# Mutating an antibody Fv against an AraC/XylS-type HTH protein

Target, an HTH araC/xylS-type domain-containing protein from Bacilli: MSVSAYVTAFRIERACELLKRSELSVKAVSYSVGYHDQLYFSKVFKKATTFTPSEHKALVAKGVPLTGELTK

Starting Fv, numbered sequentially along each chain: VH: QVQLKQSGPGLVAPSQSLSITCTVSGFSLTDYAVSWVRQPPGKGLEWLGVINQLGSENYNSALKSRLTISKDNSKSQVFLKMNSLQSEDTARYYCASGYGLRLPMPYWGQGTSVTVSA VL: DVLMTQSPLSLPVSLGDQASISCRSSQSIVVSYGVNSFEWYLQKPGQSPKLLIYKVSDRYSGVPNRFSGSGSGTDFTLKISRVEAEDLGVYYCFQNFLGTLTFGGGTKLEIK

All structures and effects below came from structure prediction rather than measurement, and real binding may differ.

## VH L101V and VL Q27E

The mutant carrying VH L101V and VL Q27E was predicted to bind about as tightly as the starting Fv, which remained the reference. In CDR-H3, Leu101 had touched target Phe51, His56 and Leu66, whereas the shorter valine met only Thr50. In CDR-L1, Glu27 just grazed target Met1, where glutamine had rested. VH Leu103 gained target Thr67, perhaps offsetting these losses.

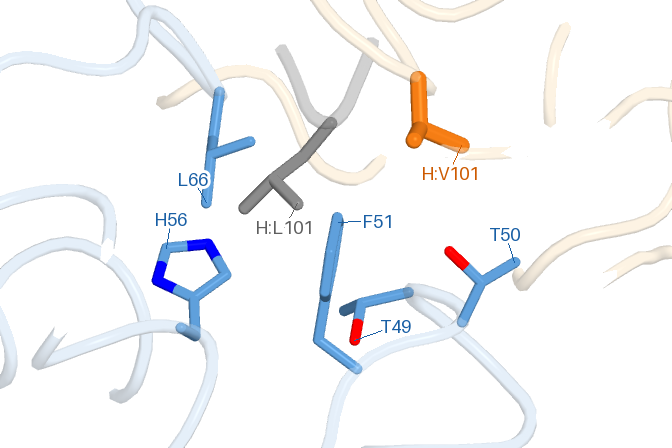
VH L101V near target Thr50, Phe51, His56 and Leu66, with the old side chain gray, the new one orange and target residues blue. The close-ups each come from a single predicted structure, whose polar contacts are dashed; the text goes by what most predictions agree on, which may be fewer bonds.

## VL Y33F and G34L

Predicted affinity rose with VL Y33F and G34L, and this mutant became the reference. Both CDR-L1 positions gave up backbone hydrogen bonds to target Glu13. Phe33 had no lasting contact in this model, but Leu34 lay against target Glu13 and Leu66, offering nonpolar surface that glycine lacked. Elsewhere, VH Asp31 formed a salt bridge with target Lys62, and VH Asn52 gained a hydrogen bond to Glu55. Neither mutation could be credited alone.

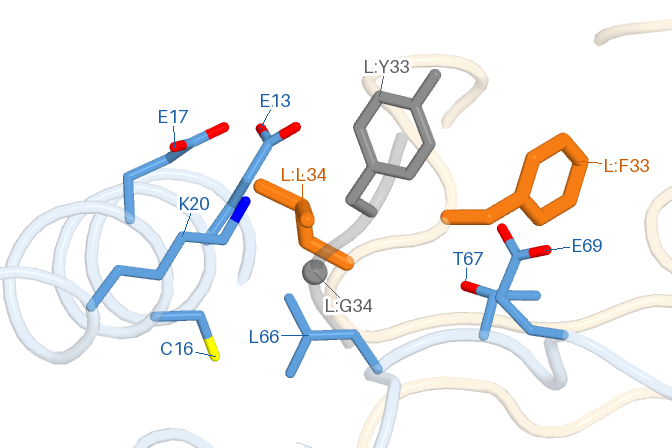
VL Y33F and G34L, with target residues including Glu13, Cys16 and Leu66.

## VH A33R and E57T

VH A33R with E57T was expected to enhance affinity, so both were carried forward. Their own contacts did not explain why: position 33 in CDR-H1 made none consistently, and position 57 in CDR-H2 kept its backbone hydrogen bond to target Lys46. The benefit may have been indirect, since neighboring VH Asn58 gained hydrogen bonds to both the backbone and side chain of Lys46.

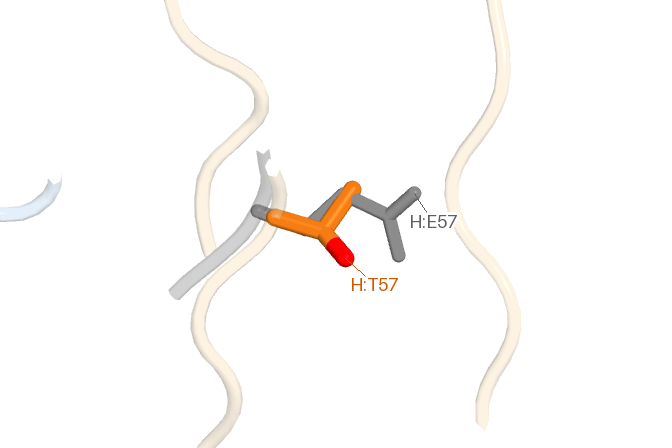
VH E57T, with no target residue close enough to be drawn.

## VH N58M and VL D58K

Combining VH N58M with VL D58K was predicted to destabilize the complex, and the reference was kept. Methionine touched target Lys47 and Thr50 but could not reproduce the asparagine amide's hydrogen bonds to Lys46. In CDR-L2, Lys58 made a salt bridge with target Glu69 where aspartate had been uninvolved, apparently too little to compensate.

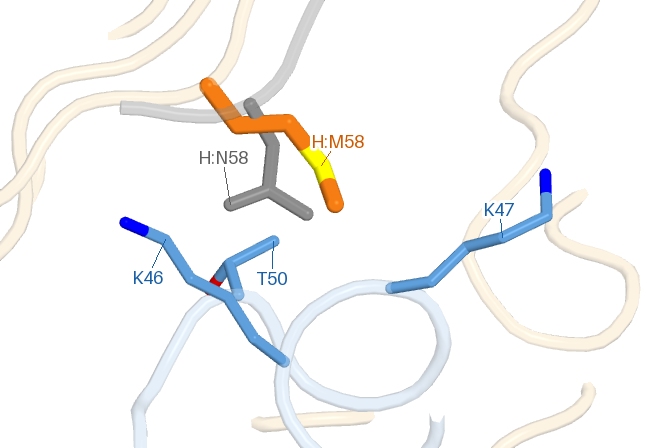
VH N58M beside target Lys46, Lys47 and Thr50.

## VH L54R and VL F33N

With VH L54R and VL F33N, predicted affinity fell, and neither was retained. In CDR-H2, Arg54 kept leucine's contacts with target Glu55 and Leu59 and added Phe51, though it brought a charge to a partly hydrophobic patch. In the reference, VL Phe33 now lay along target Tyr6, Ala9, Phe10 and Glu13. The small, polar asparagine left that helix and only brushed Leu66 and Thr67, a plausible source of the decline.

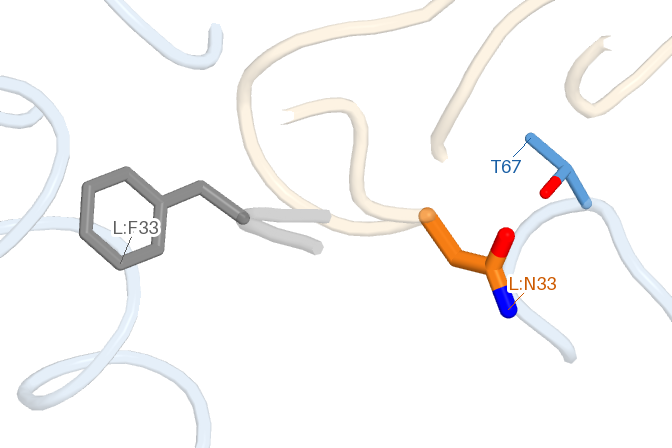
VL F33N near target Thr67, with the old binder laid onto the new pose.

## VH V50W and G100L

The VH V50W and G100L mutant was predicted to bind far more weakly and was dropped. Trp50 in CDR-H2 touched target Thr50, as valine had. In CDR-H3, Leu100 reached the target loop from Thr67 to Leu70, where glycine had only skimmed Pro65 and Leu66. However, VH Asn58 lost its hold on target Lys46 and Thr50, suggesting that the extra bulk displaced a more useful interaction.

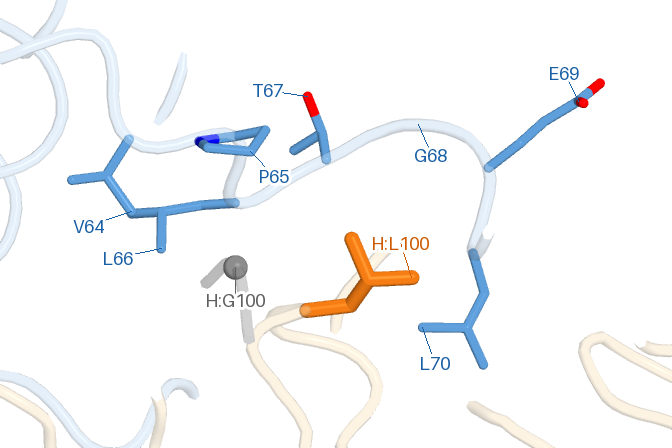
VH G100L alongside the target loop from Val64 to Leu70.

## VH N52D and VL F97P

VH N52D plus VL F97P was expected to reduce affinity sharply, leaving the reference unchanged. Asn52 in CDR-H2 had hydrogen bonded to target Glu55 and the Thr50 backbone, while aspartate kept only the contact with Phe51. Aspartate lacks the amide donor and would probably repel Glu55. In CDR-L3, proline lost the contact Phe97 had made with target Ala5. The VH Asn58 bonds to target Lys46 disappeared too.

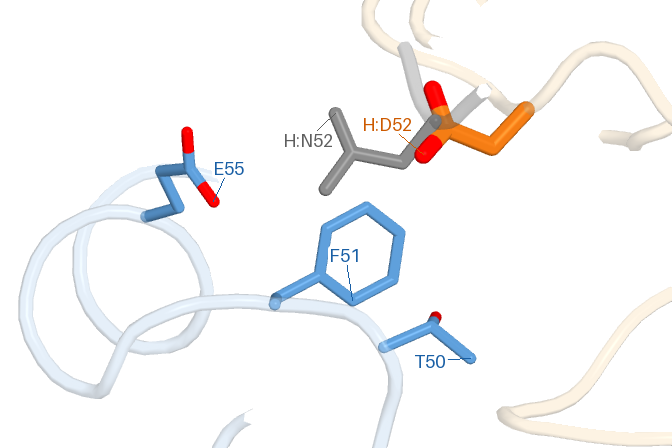
VH N52D beside target Thr50, Phe51 and Glu55.

## VH L54F and VL I29F

VH L54F and VL I29F together were predicted to stabilize the complex, giving a new reference. Phe54 preserved the contacts with target Glu55 and Leu59 and added Phe51, so an uncharged aromatic ring seemed to suit this patch. VL position 29 stayed off the target, but its CDR-L1 neighbors shifted, with Val31 taking over target Tyr6 and Ala9 from Phe33. Either mutation may have contributed.

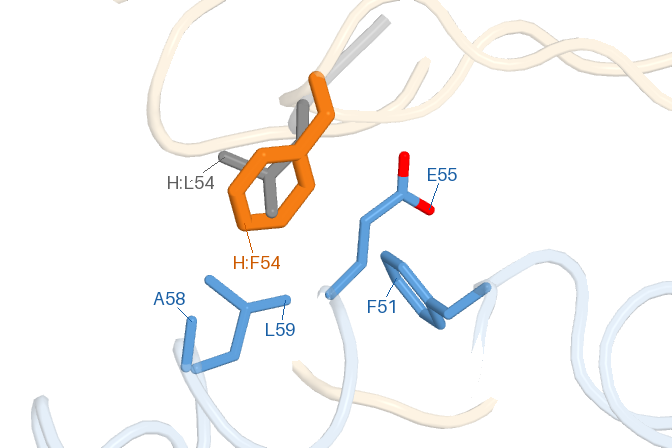
VH L54F with target Phe51, Glu55, Ala58 and Leu59.

## VL Q27K and L98F

Predicted affinity dropped for VL Q27K with L98F, and the mutant was set aside. Gln27 had hydrogen bonded to the backbone of target Met1, and Leu98 in CDR-L3 had nestled against Ala5, Thr8 and Ala9. Neither replacement held a contact. A rigid ring may have fitted these small helical residues less well than leucine did.

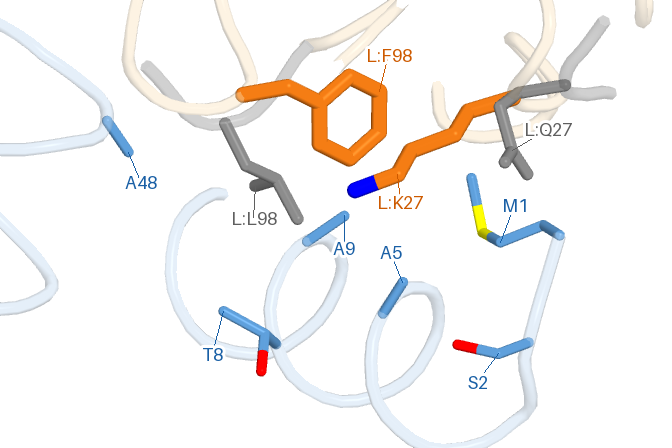
VL L98F and Q27K near target Met1, Ala5, Thr8 and Ala9.

## VH Q53Y and VL F33N

Pairing VH Q53Y with VL F33N was predicted to weaken binding greatly, so the reference stood. Tyr53 in CDR-H2 kept glutamine's contact with target Phe51 and added Leu59. VL Phe33 had by now settled against target Ile12, Glu13, Ala48 and Thr49, with a backbone hydrogen bond to Glu13. Asparagine gave all of this up and merely grazed Thr67. Both F33N mutants thus pointed to a need for the ring, although neither isolated it.

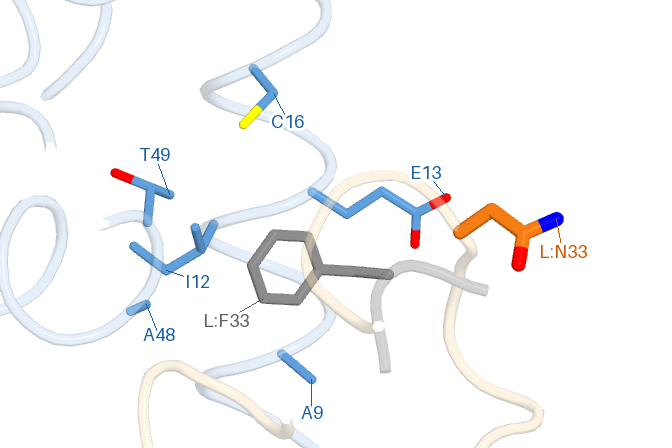
VL F33N with target residues including Ile12, Glu13, Ala48 and Thr49.

## VH Q53N and VL N96D

A large fall in predicted affinity followed VH Q53N and VL N96D, and both were discarded. Asn53 still touched target Phe51. In CDR-L3, however, Asp96 lost the hydrogen bond from asparagine to the backbone of target Ala48. A carboxylate cannot donate to a backbone carbonyl, which made this the likelier cause. VH Asn58 also lost its bond to the side chain of target Lys46.

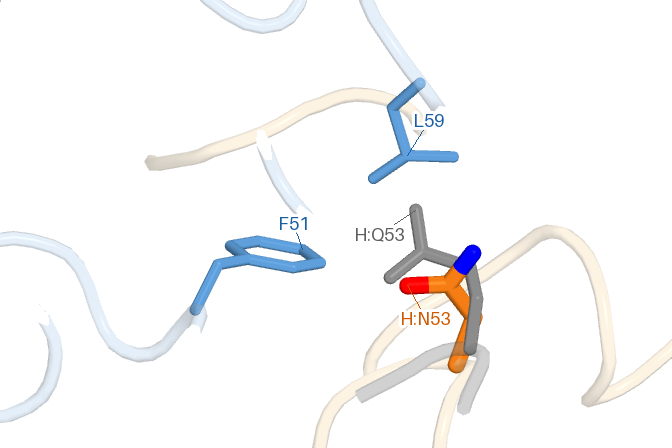
VH Q53N near target Phe51 and Leu59.

## VH Y99L and VL L98Y

VH Y99L with VL L98Y was predicted to destabilize the complex severely and was not kept. In CDR-H3, leucine lost the contact between Tyr99 and target Pro65, the kind of ring pairing that proline often favors. VL Tyr98 retained target Ala9 but not Ala5 or Thr8, and VL Val30 and Val31 came away from Tyr6. As with phenylalanine, a ring at VL position 98 seemed to fit the helix poorly.

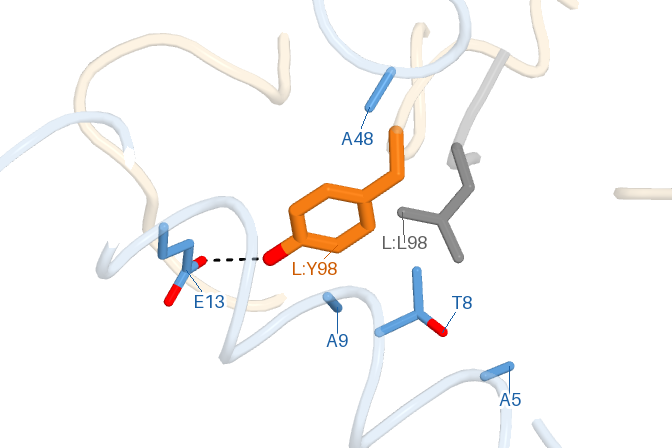
VL L98Y with target residues including Ala5, Thr8 and Ala9.

## VH R33M and Y107W

The mutant with VH R33M and Y107W was expected to have reduced affinity and did not replace the reference. Arg33 had come to touch target Phe51, and methionine kept that contact while adding Thr50. Trp107 in CDR-H3 lost tyrosine's faint contact with target Leu70. The cost more likely lay elsewhere, as hydrogen bonds vanished between VH Asn58 and target Lys46, and between the backbones of VH Leu101 and target Pro65.

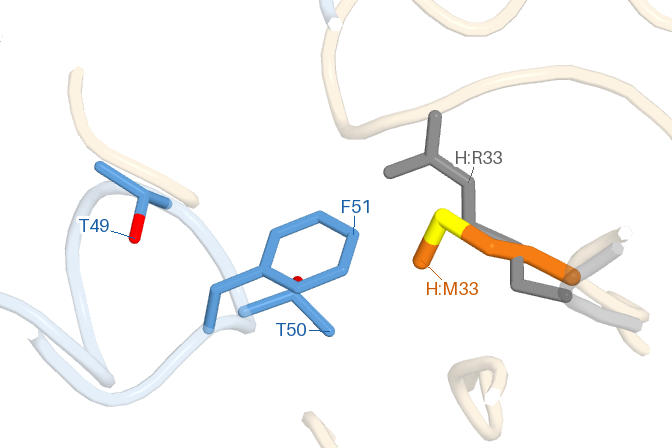
VH R33M beside target Thr49, Thr50 and Phe51.

## VH L101S and L103F

VH L101S and L103F left predicted affinity essentially unchanged, and the reference stayed. Leu101 had touched target Phe51, His56, Leu59, Pro65 and Leu66, with backbone hydrogen bonds to the last two, whereas serine only skimmed the loop. Phe103, also in CDR-H3, made firmer contact with target Thr50 than leucine had. The contacts did not explain why so large a loss was tolerated, though the L101V mutant had behaved similarly.

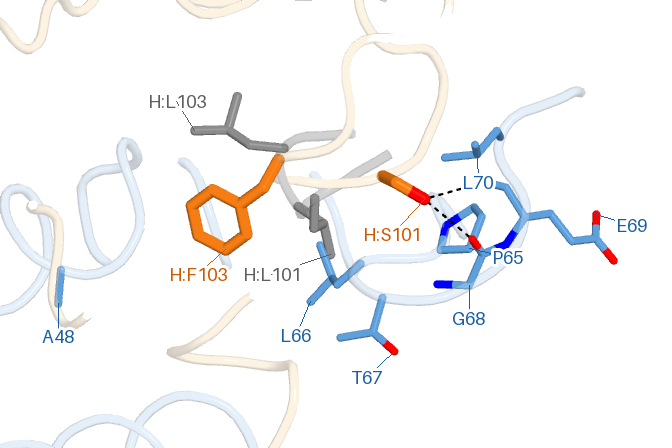
VH L101S and L103F near target Ala48 and Pro65 to Leu70, with the old binder laid onto the new pose.

## VH N52T and F54L

Predicted affinity fell steeply with VH N52T and F54L, so neither was adopted. Thr52 touched target Thr50 and Phe51 but lacked asparagine's hydrogen bonds to Thr50 and Glu55. Leu54 lost Phe51, and VH Asn58 again released target Lys46. Since an earlier reference had tolerated Leu54, the missing amide at position 52 was probably an important part of the damage.

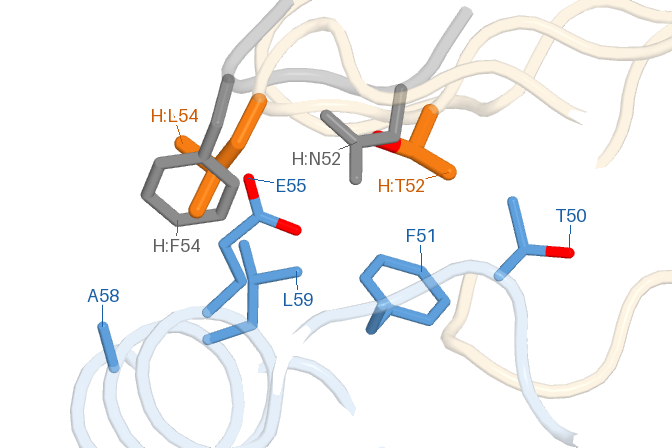
VH F54L and N52T with target Thr50, Phe51, Glu55 and Leu59.

## VL S32H and L34Y

VL S32H with L34Y was predicted to bind about as well as the reference, which was retained. His32 rested against target Glu13 in place of serine's backbone hydrogen bond. Leu34 had touched target Ala9, whereas tyrosine reached Glu13, Cys16, Glu17, His56 and Leu66 and hydrogen bonded to Lys20 and, through its backbone, Glu13. Meanwhile VL Val31 lost target Tyr6 and Ala9, and VH Leu101 lost Phe51, possibly canceling the gain.

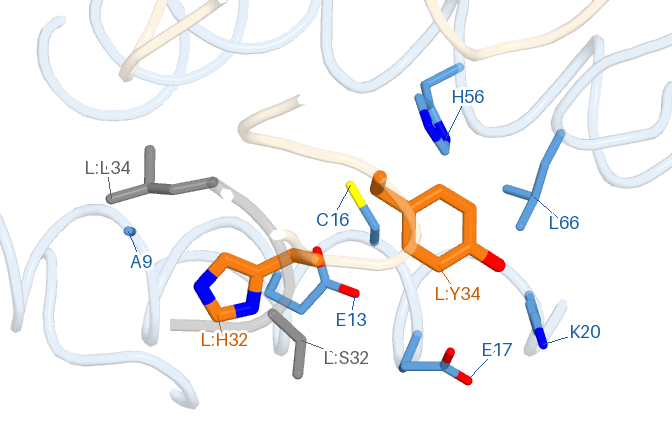
VL L34Y and S32H near target Glu13, Cys16, Glu17 and Lys20, with the old binder laid onto the new pose.

## The final design and what the target favors

The best design carried VH A33R, L54F and E57T with VL I29F, Y33F and G34L. It was predicted to bind far more tightly than the starting Fv, with a confidently modeled interface.

Final sequence: VH: QVQLKQSGPGLVAPSQSLSITCTVSGFSLTDYRVSWVRQPPGKGLEWLGVINQFGSTNYNSALKSRLTISKDNSKSQVFLKMNSLQSEDTARYYCASGYGLRLPMPYWGQGTSVTVSA VL: DVLMTQSPLSLPVSLGDQASISCRSSQSFVVSFLVNSFEWYLQKPGQSPKLLIYKVSDRYSGVPNRFSGSGSGTDFTLKISRVEAEDLGVYYCFQNFLGTLTFGGGTKLEIK

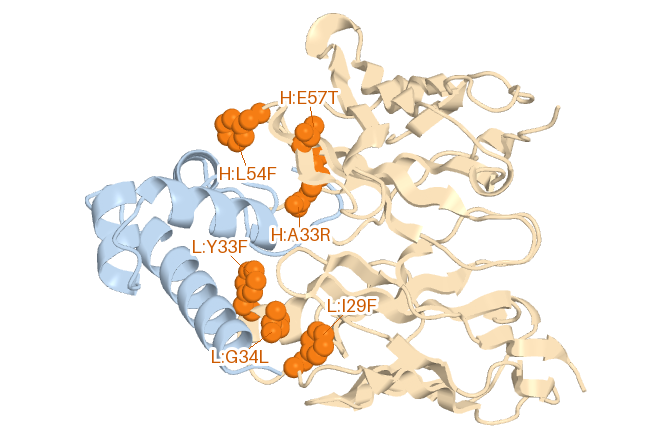
The whole final complex, with the target pale blue, the binder pale orange and side chains that differ from the start as orange spheres.

Mutations always came in pairs, so preferences at single positions are inferences. The predictions favored asparagine amides at VH 52 for target Thr50 and Glu55, at VH 58 for Lys46, and at VL 96 for the Ala48 backbone. They also favored aromatic rings at VH 54 for target Phe51 and Leu59, at VH 99 for Pro65, and at VL 33 for the surface around Ile12 and Ala48. Leucine suited VL 98, against target Ala5, Thr8 and Ala9. VH 101 and VL 34 appeared more permissive.

The predictions argued against replacing those amides, particularly with aspartate, and against a ring at VL 98, a small polar residue at VL 33, or added bulk at VH 50 and 100 together. New contacts generally did not raise predicted affinity when the CDR-H2 hydrogen bonds were lost along the way.